# Tuning a minibinder against ribonuclease VapC

The target is ribonuclease VapC from a Geodermatophilaceae bacterium.

Target sequence: MRGLLDTSVFVGREAGRAVDELPDEAALSVITLAELTLGVRMAEQRGDSDLAGLRQATLDAVAVTFDVLAVDRQIASVCAAIRAGGRARNLRFGPFDSLIAATAVVHGLPLYTQDTQFSDMVGVQTRLI

Starting binder sequence: MSRRERYEAEFRALQSEFRMELRRVKRELRRADRRDRRALHREAFRVVLNYLSAMGELLRAAR

This is the structural model for those sequences.
């Protein structure tokens, strides 16, 4: 079974956290690459060159290993629907998480994540790991 | 060899091992029957996760 991984999977491994029940094949949103890249830049700004190097190696490994799915017009529309639906229930979903969720929805993929907020997003097949 | 130089050498060795292992799995994927592809994708995934874990452990040990 193919699934979409969100950023929490890779951040969890950096911290030594176990990750179980993974999909047989994985894809990523381009937004996950953006978040991993931000992590590199933040470590550089703090002067933590070893952490920046580790995070850069993570980004490089992830980018060459997994299919990376772009954000297109349909994903943008589904993202807006997810966020509007959340606001109707007094839930404020962040734009990056909503774009990742929308990518999963448009491609018909379960979303593998350690973040429970995705279970509150209507239409998202969330697999908590 | 200094502590710093040892860390950097070990980091580069982990990267080299990762690249070698990933190249092997990708080569096998190009040859694979549809039935075998699932196991090879799982292997590529585990290669990445093991590499990330090893790098994290190396950094934590150096601090």
């Amino acid at each position: 079974m193919r699934g979409l991984l969100d950023t929490s999977v890779f951040v969890g491994r950096e911290a030594g956290r176990a990750v179980d029940e993974l999909p047989d094949e994985a894809a990523l949103s381009v937004i996950t690459l953006a978040e991993l890249t931000l992590g590199v830049r933040m470590a550089e700004q703090r002067g933590d060159s070893d952490l920046a190097g580790l995070r850069q190696a993570t980004l490089d490994a992830v980018a060459v290993t997994f299919d990376v799915l772009a954000v297109d017009r349909q994903i943008a529309s589904v993202c807006a629907a997810i966020r509007a639906g959340g606001r109707a229930r007094n839930l404020r979903f962040g734009p990056f998480d909503s774009l990742i969720a929308a990518t999963a929805v448009v491609h018909g993929l379960p979303l593998y994540t350690q973040d429970t907020q995705f279970s509150d997003m209507v239409g998202v097949q969330t697999r908590l790991i | 060899m200094s502590r710093r130089e040892r860390y950097e050498a070990e980091f580069r060795a982990l990267q080299s091992e990762f690249r070698m292992e990933l190249r092997r799995v990708k080569r096998e994927l190009r040859r694979a029957d549809r039935r075998d592809r699932r196991a090879l994708h799982r292997e590529a995934f585990r290669v990445v996760l093991n590499y990330l874990s090893a790098m994290g452990e190396l950094l934590r040990a150096a601090r």

Every structure and outcome below reflects how a prediction model sees the interface, and none comes from a laboratory measurement.

## 1. K26F

The K26F mutant is predicted to bind much worse than the starting design. Lys26, on the binder's first helix, donates a hydrogen bond to the backbone of the target's Val64. Phenylalanine cannot do this and puts a rigid ring in place of a flexible chain. The mutant has no reliable docked structure, so the cause is uncertain, and the starting design remains the parent sequence.

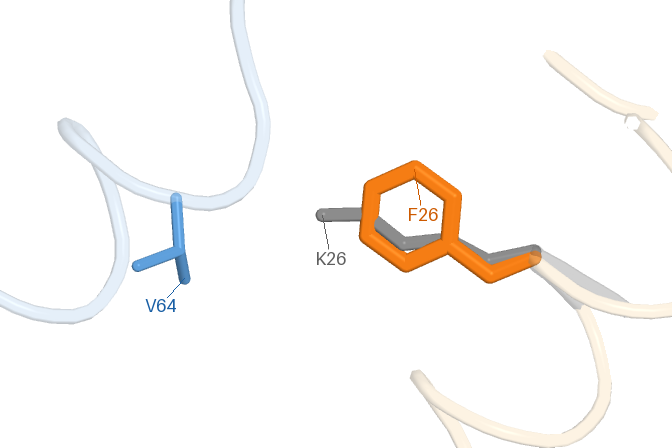
K26F laid onto the parent's pose near Val64, with the old side chain in gray, the new one in orange and target residues in blue. Here and below, any dashes link polar atoms that lie close in one sampled model; the description keeps to bonds found in a majority of the models.

## 2. V48A

Swapping in alanine with V48A also gives much worse predicted binding. Val48, on the binder's second helix, rests against the target's Thr65. Alanine suits a helix but is probably too short to fill this space. No convincing complex emerges, and valine stays.

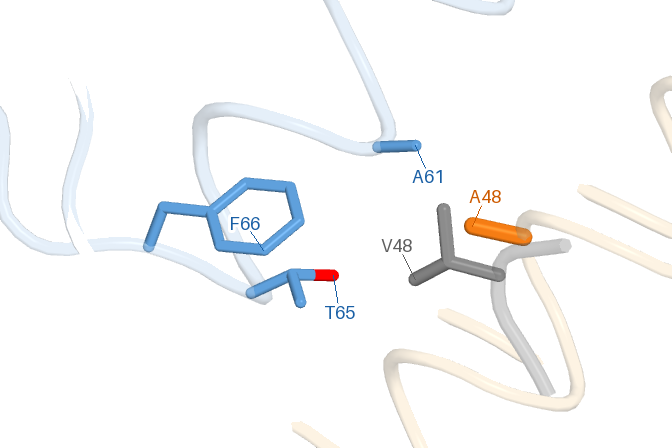
V48A beside the target's Ala61, Thr65 and Phe66.

## 3. L52H

With L52H, the binder is predicted to bind far worse. Leu52, on the second helix, lies against the target's Thr58. Histidine keeps that contact and adds hydrogen bonds to Thr58 and to the backbone of the target's Phe10. Elsewhere contacts rearrange, and the binder's Arg60 loses its hydrogen bond to the backbone of the target's Glu14.

A plausible reading is that the new bonds do not repay the cost of burying a polar ring where an aliphatic side chain fits. The swap is dropped.

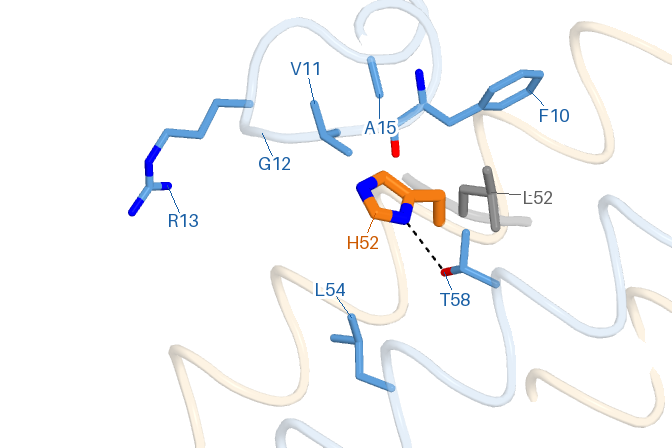
L52H among target residues including Phe10, Arg13, Leu54 and Thr58.

## 4. F18L

Predicted binding is much worse for F18L. The ring of Phe18, on the first helix, covers the target's Ala61, whereas leucine only grazes the target's Ala57. The binder's Leu22 and Val48 pick up contact with Ala61, but its Tyr51 loses that contact, and its Lys26 no longer bonds to the target's Val64. Leucine appears to be an incomplete substitute for the broad aromatic face, and Phe18 is retained.

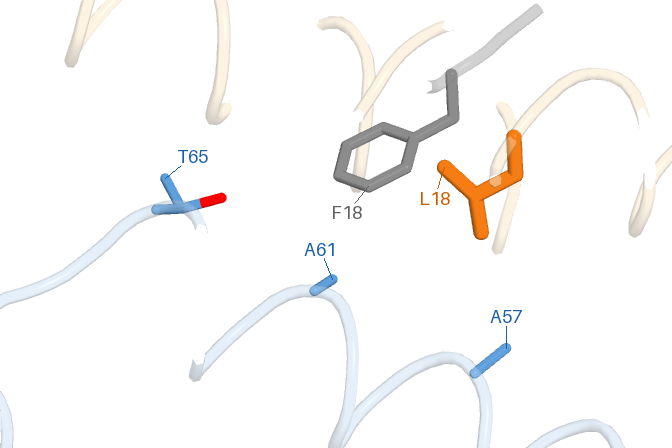
F18L with the target's Ala57, Ala61 and Thr65.

## 5. K26N

The K26N mutant is expected to bind much worse than the parent sequence. Asparagine can donate hydrogen bonds, but it is shorter than lysine and may not reach the backbone of the target's Val64. The model cannot place this mutant on the target with confidence, so it does not establish that the missing bond is to blame. The parent sequence is unchanged.

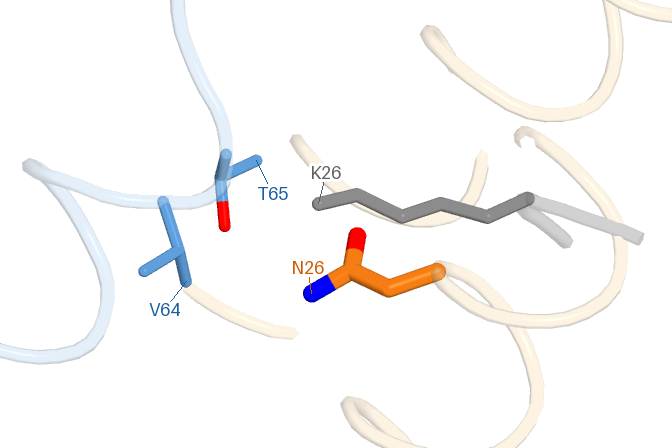
K26N near the target's Val64 and Thr65.

## 6. Q15W

Q15W yields a mutant that is predicted to bind worse. Gln15, on the first helix, only brushes the target's Ala57. Tryptophan leans on the target's Asp60, and the binder shifts. Its Phe18 and Leu22 gain contact with the target's Val64, while its Arg4 and Tyr7 leave the target's Asp50 and its Phe11 leaves the target's Leu54. The bulky ring seems to gain packing along one part of the helix at the expense of another, and it is not kept.

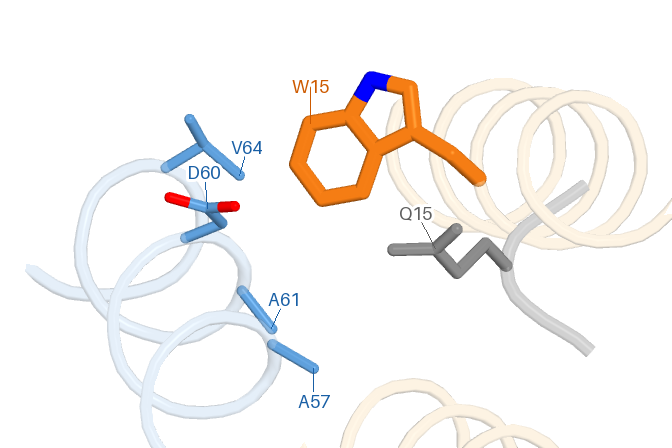
Q15W with the target's Ala57, Asp60, Ala61 and Val64.

## 7. F45I

The F45I mutant is predicted to bind much better. Phe45, on the second helix, sits in a largely nonpolar patch formed by the target's Leu5, Leu22, Pro23, Ala26 and Phe66. Isoleucine gives up Leu5, keeps the rest and adds Glu25. One turn along the helix, the binder's Leu49 now meets the target's Phe10.

The smaller, branched side chain may let the helix settle more snugly while still covering the patch. This mutant becomes the parent sequence.

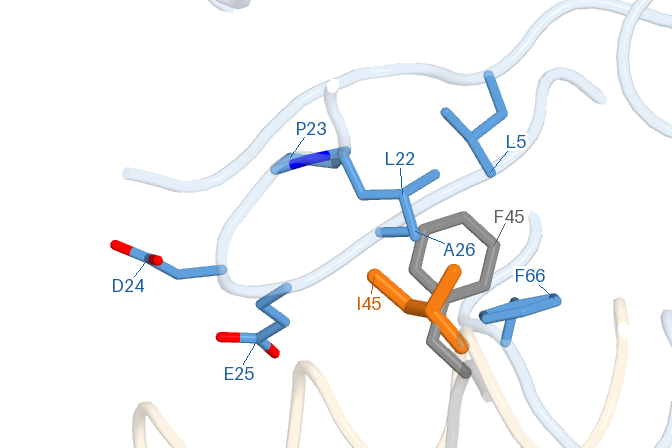
F45I among the target's Leu5, Leu22, Pro23, Glu25, Ala26 and Phe66.

## 8. R63Q

R63Q leaves predicted binding about the same. Arg63, the binder's last residue, forms a salt bridge with the target's Asp48, while the neutral glutamine finds no lasting partner. An ion pair at a chain end is likely to be mobile and well solvated, which would explain its small contribution. With no gain, the parent sequence keeps arginine.

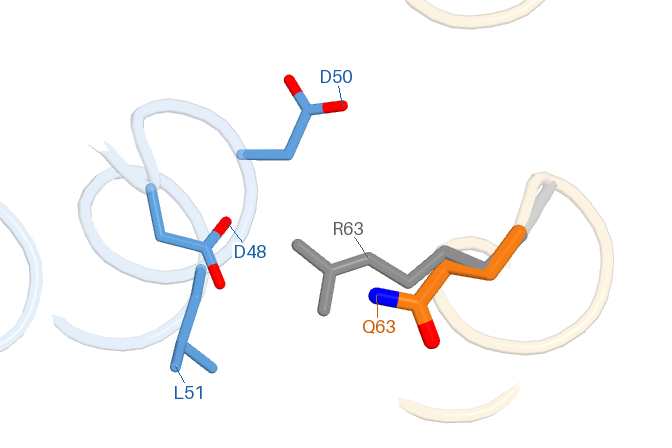
R63Q near the target's Asp48, Asp50 and Leu51.

## 9. F18L with Ile45 present

Made in the new parent sequence, F18L is predicted to bind worse. This time leucine does reach the target's Ala61, as phenylalanine does, and the binder's Leu22 joins it there. The binder's Tyr51, however, again loses Ala61. The penalty is smaller than before, but both results suggest that the ring supports the local packing better than leucine can. Phe18 stays.

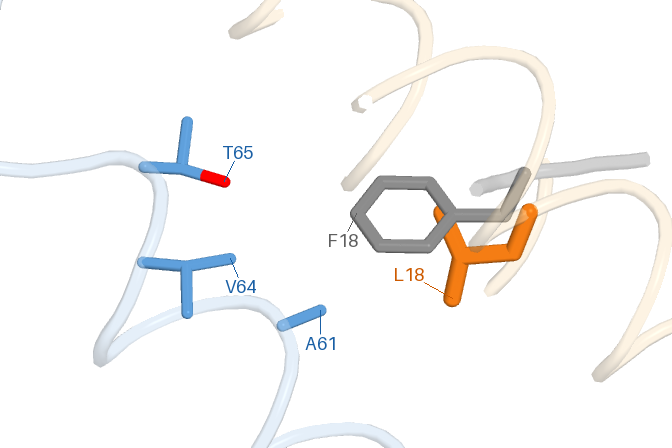
F18L beside the target's Ala61, Val64 and Thr65.

## 10. L52I

Better binding is predicted for L52I. In the parent sequence, Leu52 touches the target's Phe10 and Thr58. Isoleucine holds both and extends to the target's Arg13 and Glu14.

The two side chains are isomers, so the gain probably comes from shape: isoleucine branches closer to the backbone and presents its nonpolar surface differently. Together with the histidine result, this suggests that close aliphatic packing suits the site better than added hydrogen bonds. Ile52 joins Ile45 in the parent sequence.

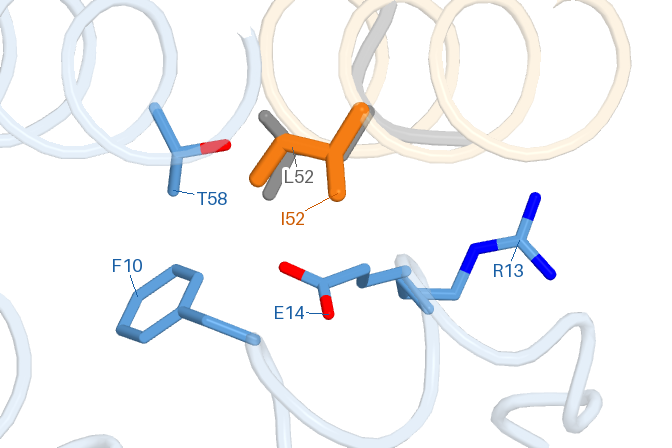
L52I with the target's Phe10, Arg13, Glu14 and Thr58.

## 11. L59Q

The L59Q swap makes predicted binding worse. Leu59, near the end of the second helix, nestles against the target's Asp50, Leu51 and Leu54. Glutamine loses Leu51. The binder's Met55 also parts from the target's Ala57, and its Arg63 from the target's Asp48, although new contacts form elsewhere. A polar amide is probably a poor partner for the target's leucines, and Leu59 is retained.

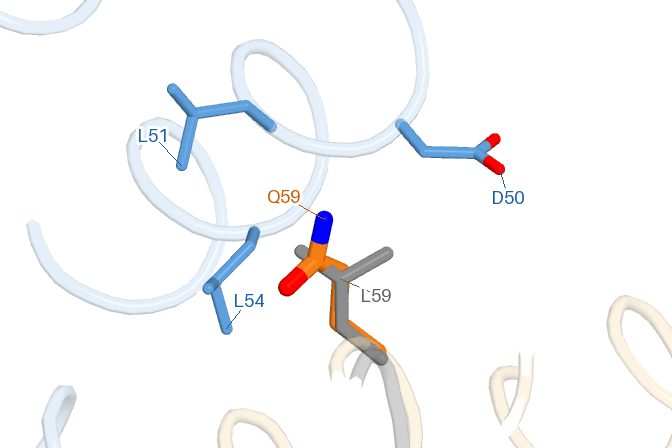
L59Q against the target's Asp50, Leu51 and Leu54.

## 12. F11Y

For F11Y, the model predicts essentially unchanged binding. Phe11, on the first helix, lies over the target's Leu54 and Ala57. Tyrosine instead contacts the target's Gly53 and hydrogen-bonds to its backbone. The binder's Met55 loses the target's Leu54, while its Phe18 and Tyr51 gain contact with the target's Val64 and Ala57, respectively. Gains and losses appear to cancel, and the swap is not carried forward.

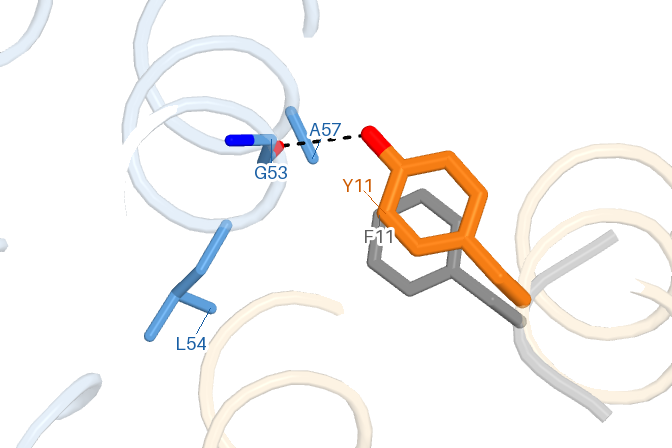
F11Y by the target's Gly53, Leu54 and Ala57.

## 13. A44K

The A44K mutant is expected to bind about as well as the parent sequence. Ala44, on the second helix, scarcely reaches the target's Thr65. The longer lysine lies against it, and the binder's Arg42 gains contact with the target's Pro23. Lysine forms no salt bridge here, and the extra packing by these flexible side chains seems to be worth little. Alanine stays.

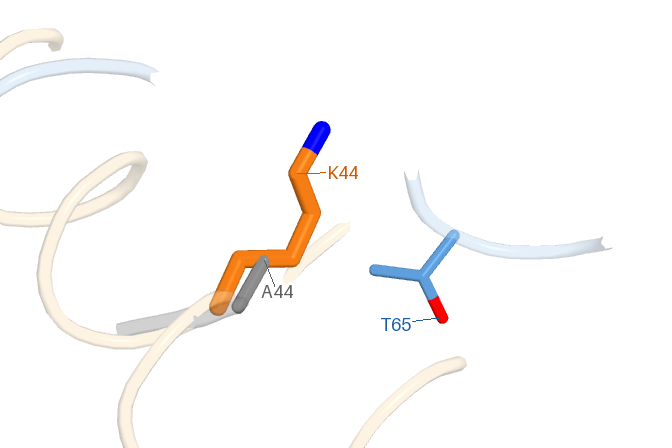
A44K next to the target's Thr65.

## 14. L49D

With L49D, predicted binding becomes far worse. Leu49, in the middle of the second helix, is surrounded by the target's Val9, Phe10, Arg13 and Leu22. Aspartate might in principle pair with Arg13, but the mutant has no dependable binding mode. The likely reason is that it removes nonpolar packing and pushes a charge into mostly oily surroundings. The swap is discarded.

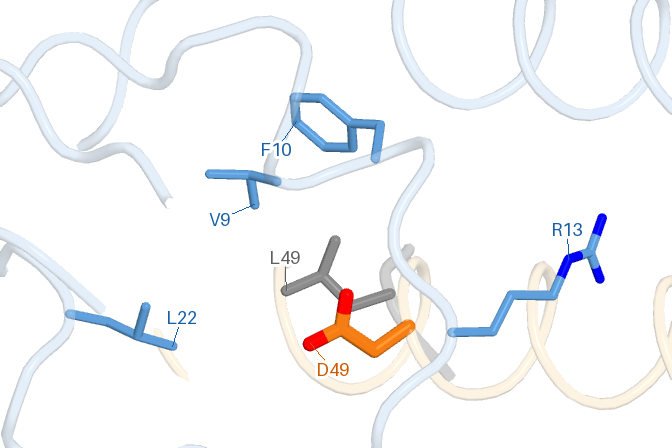
L49D amid the target's Val9, Phe10, Arg13 and Leu22.

## 15. R42K

R42K makes no appreciable difference to predicted binding. Arg42, on the second helix, lies against the target's Asp24, forming both a salt bridge and a hydrogen bond between the two backbones. Lysine preserves all of this, and also touches the target's Leu22 and hydrogen-bonds to its backbone. These additions bring no evident benefit, so Arg42 remains.

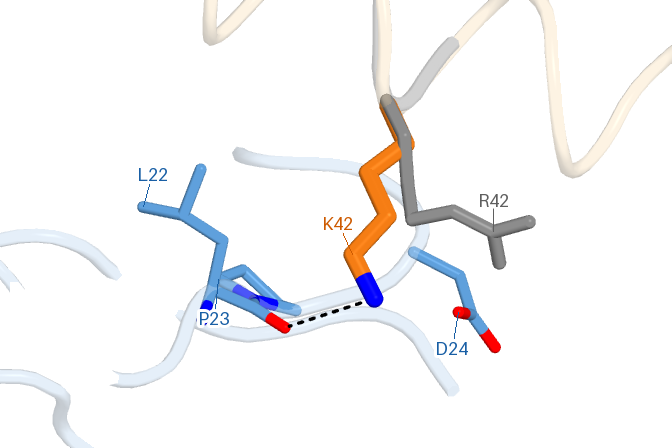
R42K with the target's Leu22, Pro23 and Asp24.

## 16. R42I

The R42I mutant, too, is predicted to bind about the same as the parent sequence. Isoleucine gives up the salt bridge to the target's Asp24 but still rests against that residue. The hydrogen bond between the backbones survives, since it needs no side-chain atoms. Arginine, lysine and isoleucine all serve, which implies that the charge is dispensable. The parent sequence is left as it is.

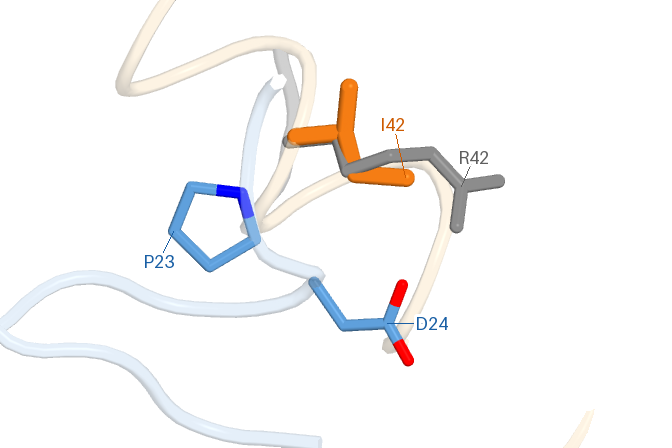
R42I beside the target's Pro23 and Asp24.

## 17. H41E

Predicted binding holds steady with H41E. His41, on the second helix, touches the target's Glu25. Glutamate maintains the contact while bringing two negative charges close together. Water may screen the repulsion at this edge of the interface, in contrast to the enclosed site at binder position 49. The swap is tolerated but not adopted.

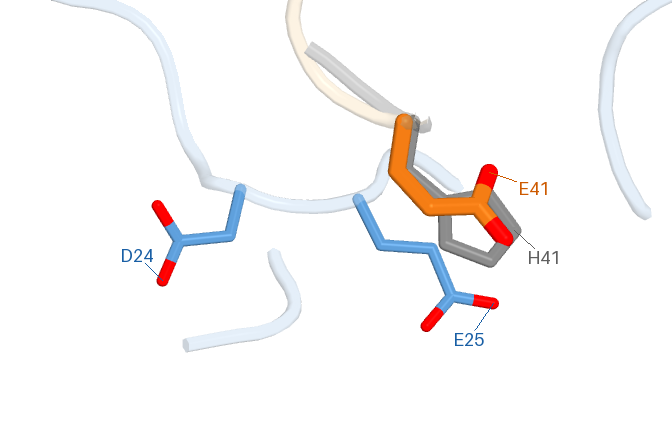
H41E near the target's Asp24 and Glu25.

## 18. K26N with Ile45 and Ile52 present

In the current parent sequence, K26N is predicted to bind about as well as the lysine version. The hydrogen bond to the backbone of the target's Val64 disappears, and asparagine makes no stable contact in its place.

The same swap has a large predicted cost in the starting design. Perhaps the improved packing of the second helix now holds the binder in place without this bond, though the contacts alone do not explain the difference. An effect seen in one sequence need not transfer to another. Lys26 is kept.

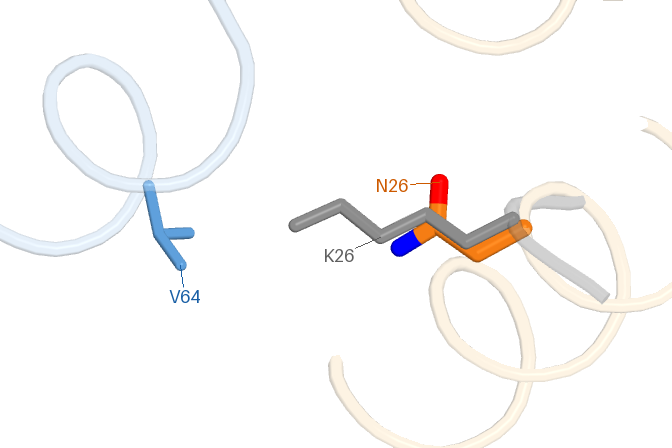
K26N beside the target's Val64.

## The final design

The best design carries F45I and L52I and is predicted to bind much better than the starting design, with a confidently modelled interface.

Final binder sequence: MSRRERYEAEFRALQSEFRMELRRVKRELRRADRRDRRALHREAIRVVLNYISAMGELLRAAR

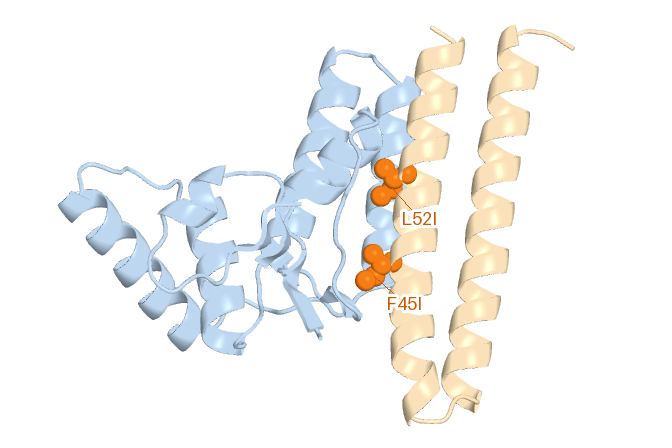
The whole final complex, with the target in pale blue, the binder in pale orange and the changed side chains, Ile45 and Ile52, as orange spheres.

## What this target asks of a binder

The predictions favor a well-fitted nonpolar stripe along the binder's second helix. They prefer isoleucine at position 45, against the target's Leu22, Pro23, Ala26 and Phe66, and at position 52, between the target's Phe10 and Thr58. The binder's Val48 covers the target's Thr65 and Phe66, its Leu49 fills the site beside the target's Val9 and Phe10, and its Leu59 meets the target's Leu51 and Leu54. On the first helix, the predictions favor phenylalanine over leucine at position 18, above the target's Ala61, and accept phenylalanine or tyrosine at position 11.

The edges are more forgiving. Binder positions 41, 42, 44 and 63 tolerate the changes in charge tried here without predicted gain or loss. Lysine is the safest choice at position 26, where the effect of replacement depends on the rest of the sequence.

The predictions argue against the polar or charged side chains tried at binder positions 49, 52 and 59, against shrinking Val48, and against a bulky ring at position 15. They reward the fit of nonpolar side chains more than extra hydrogen bonds or sheer size.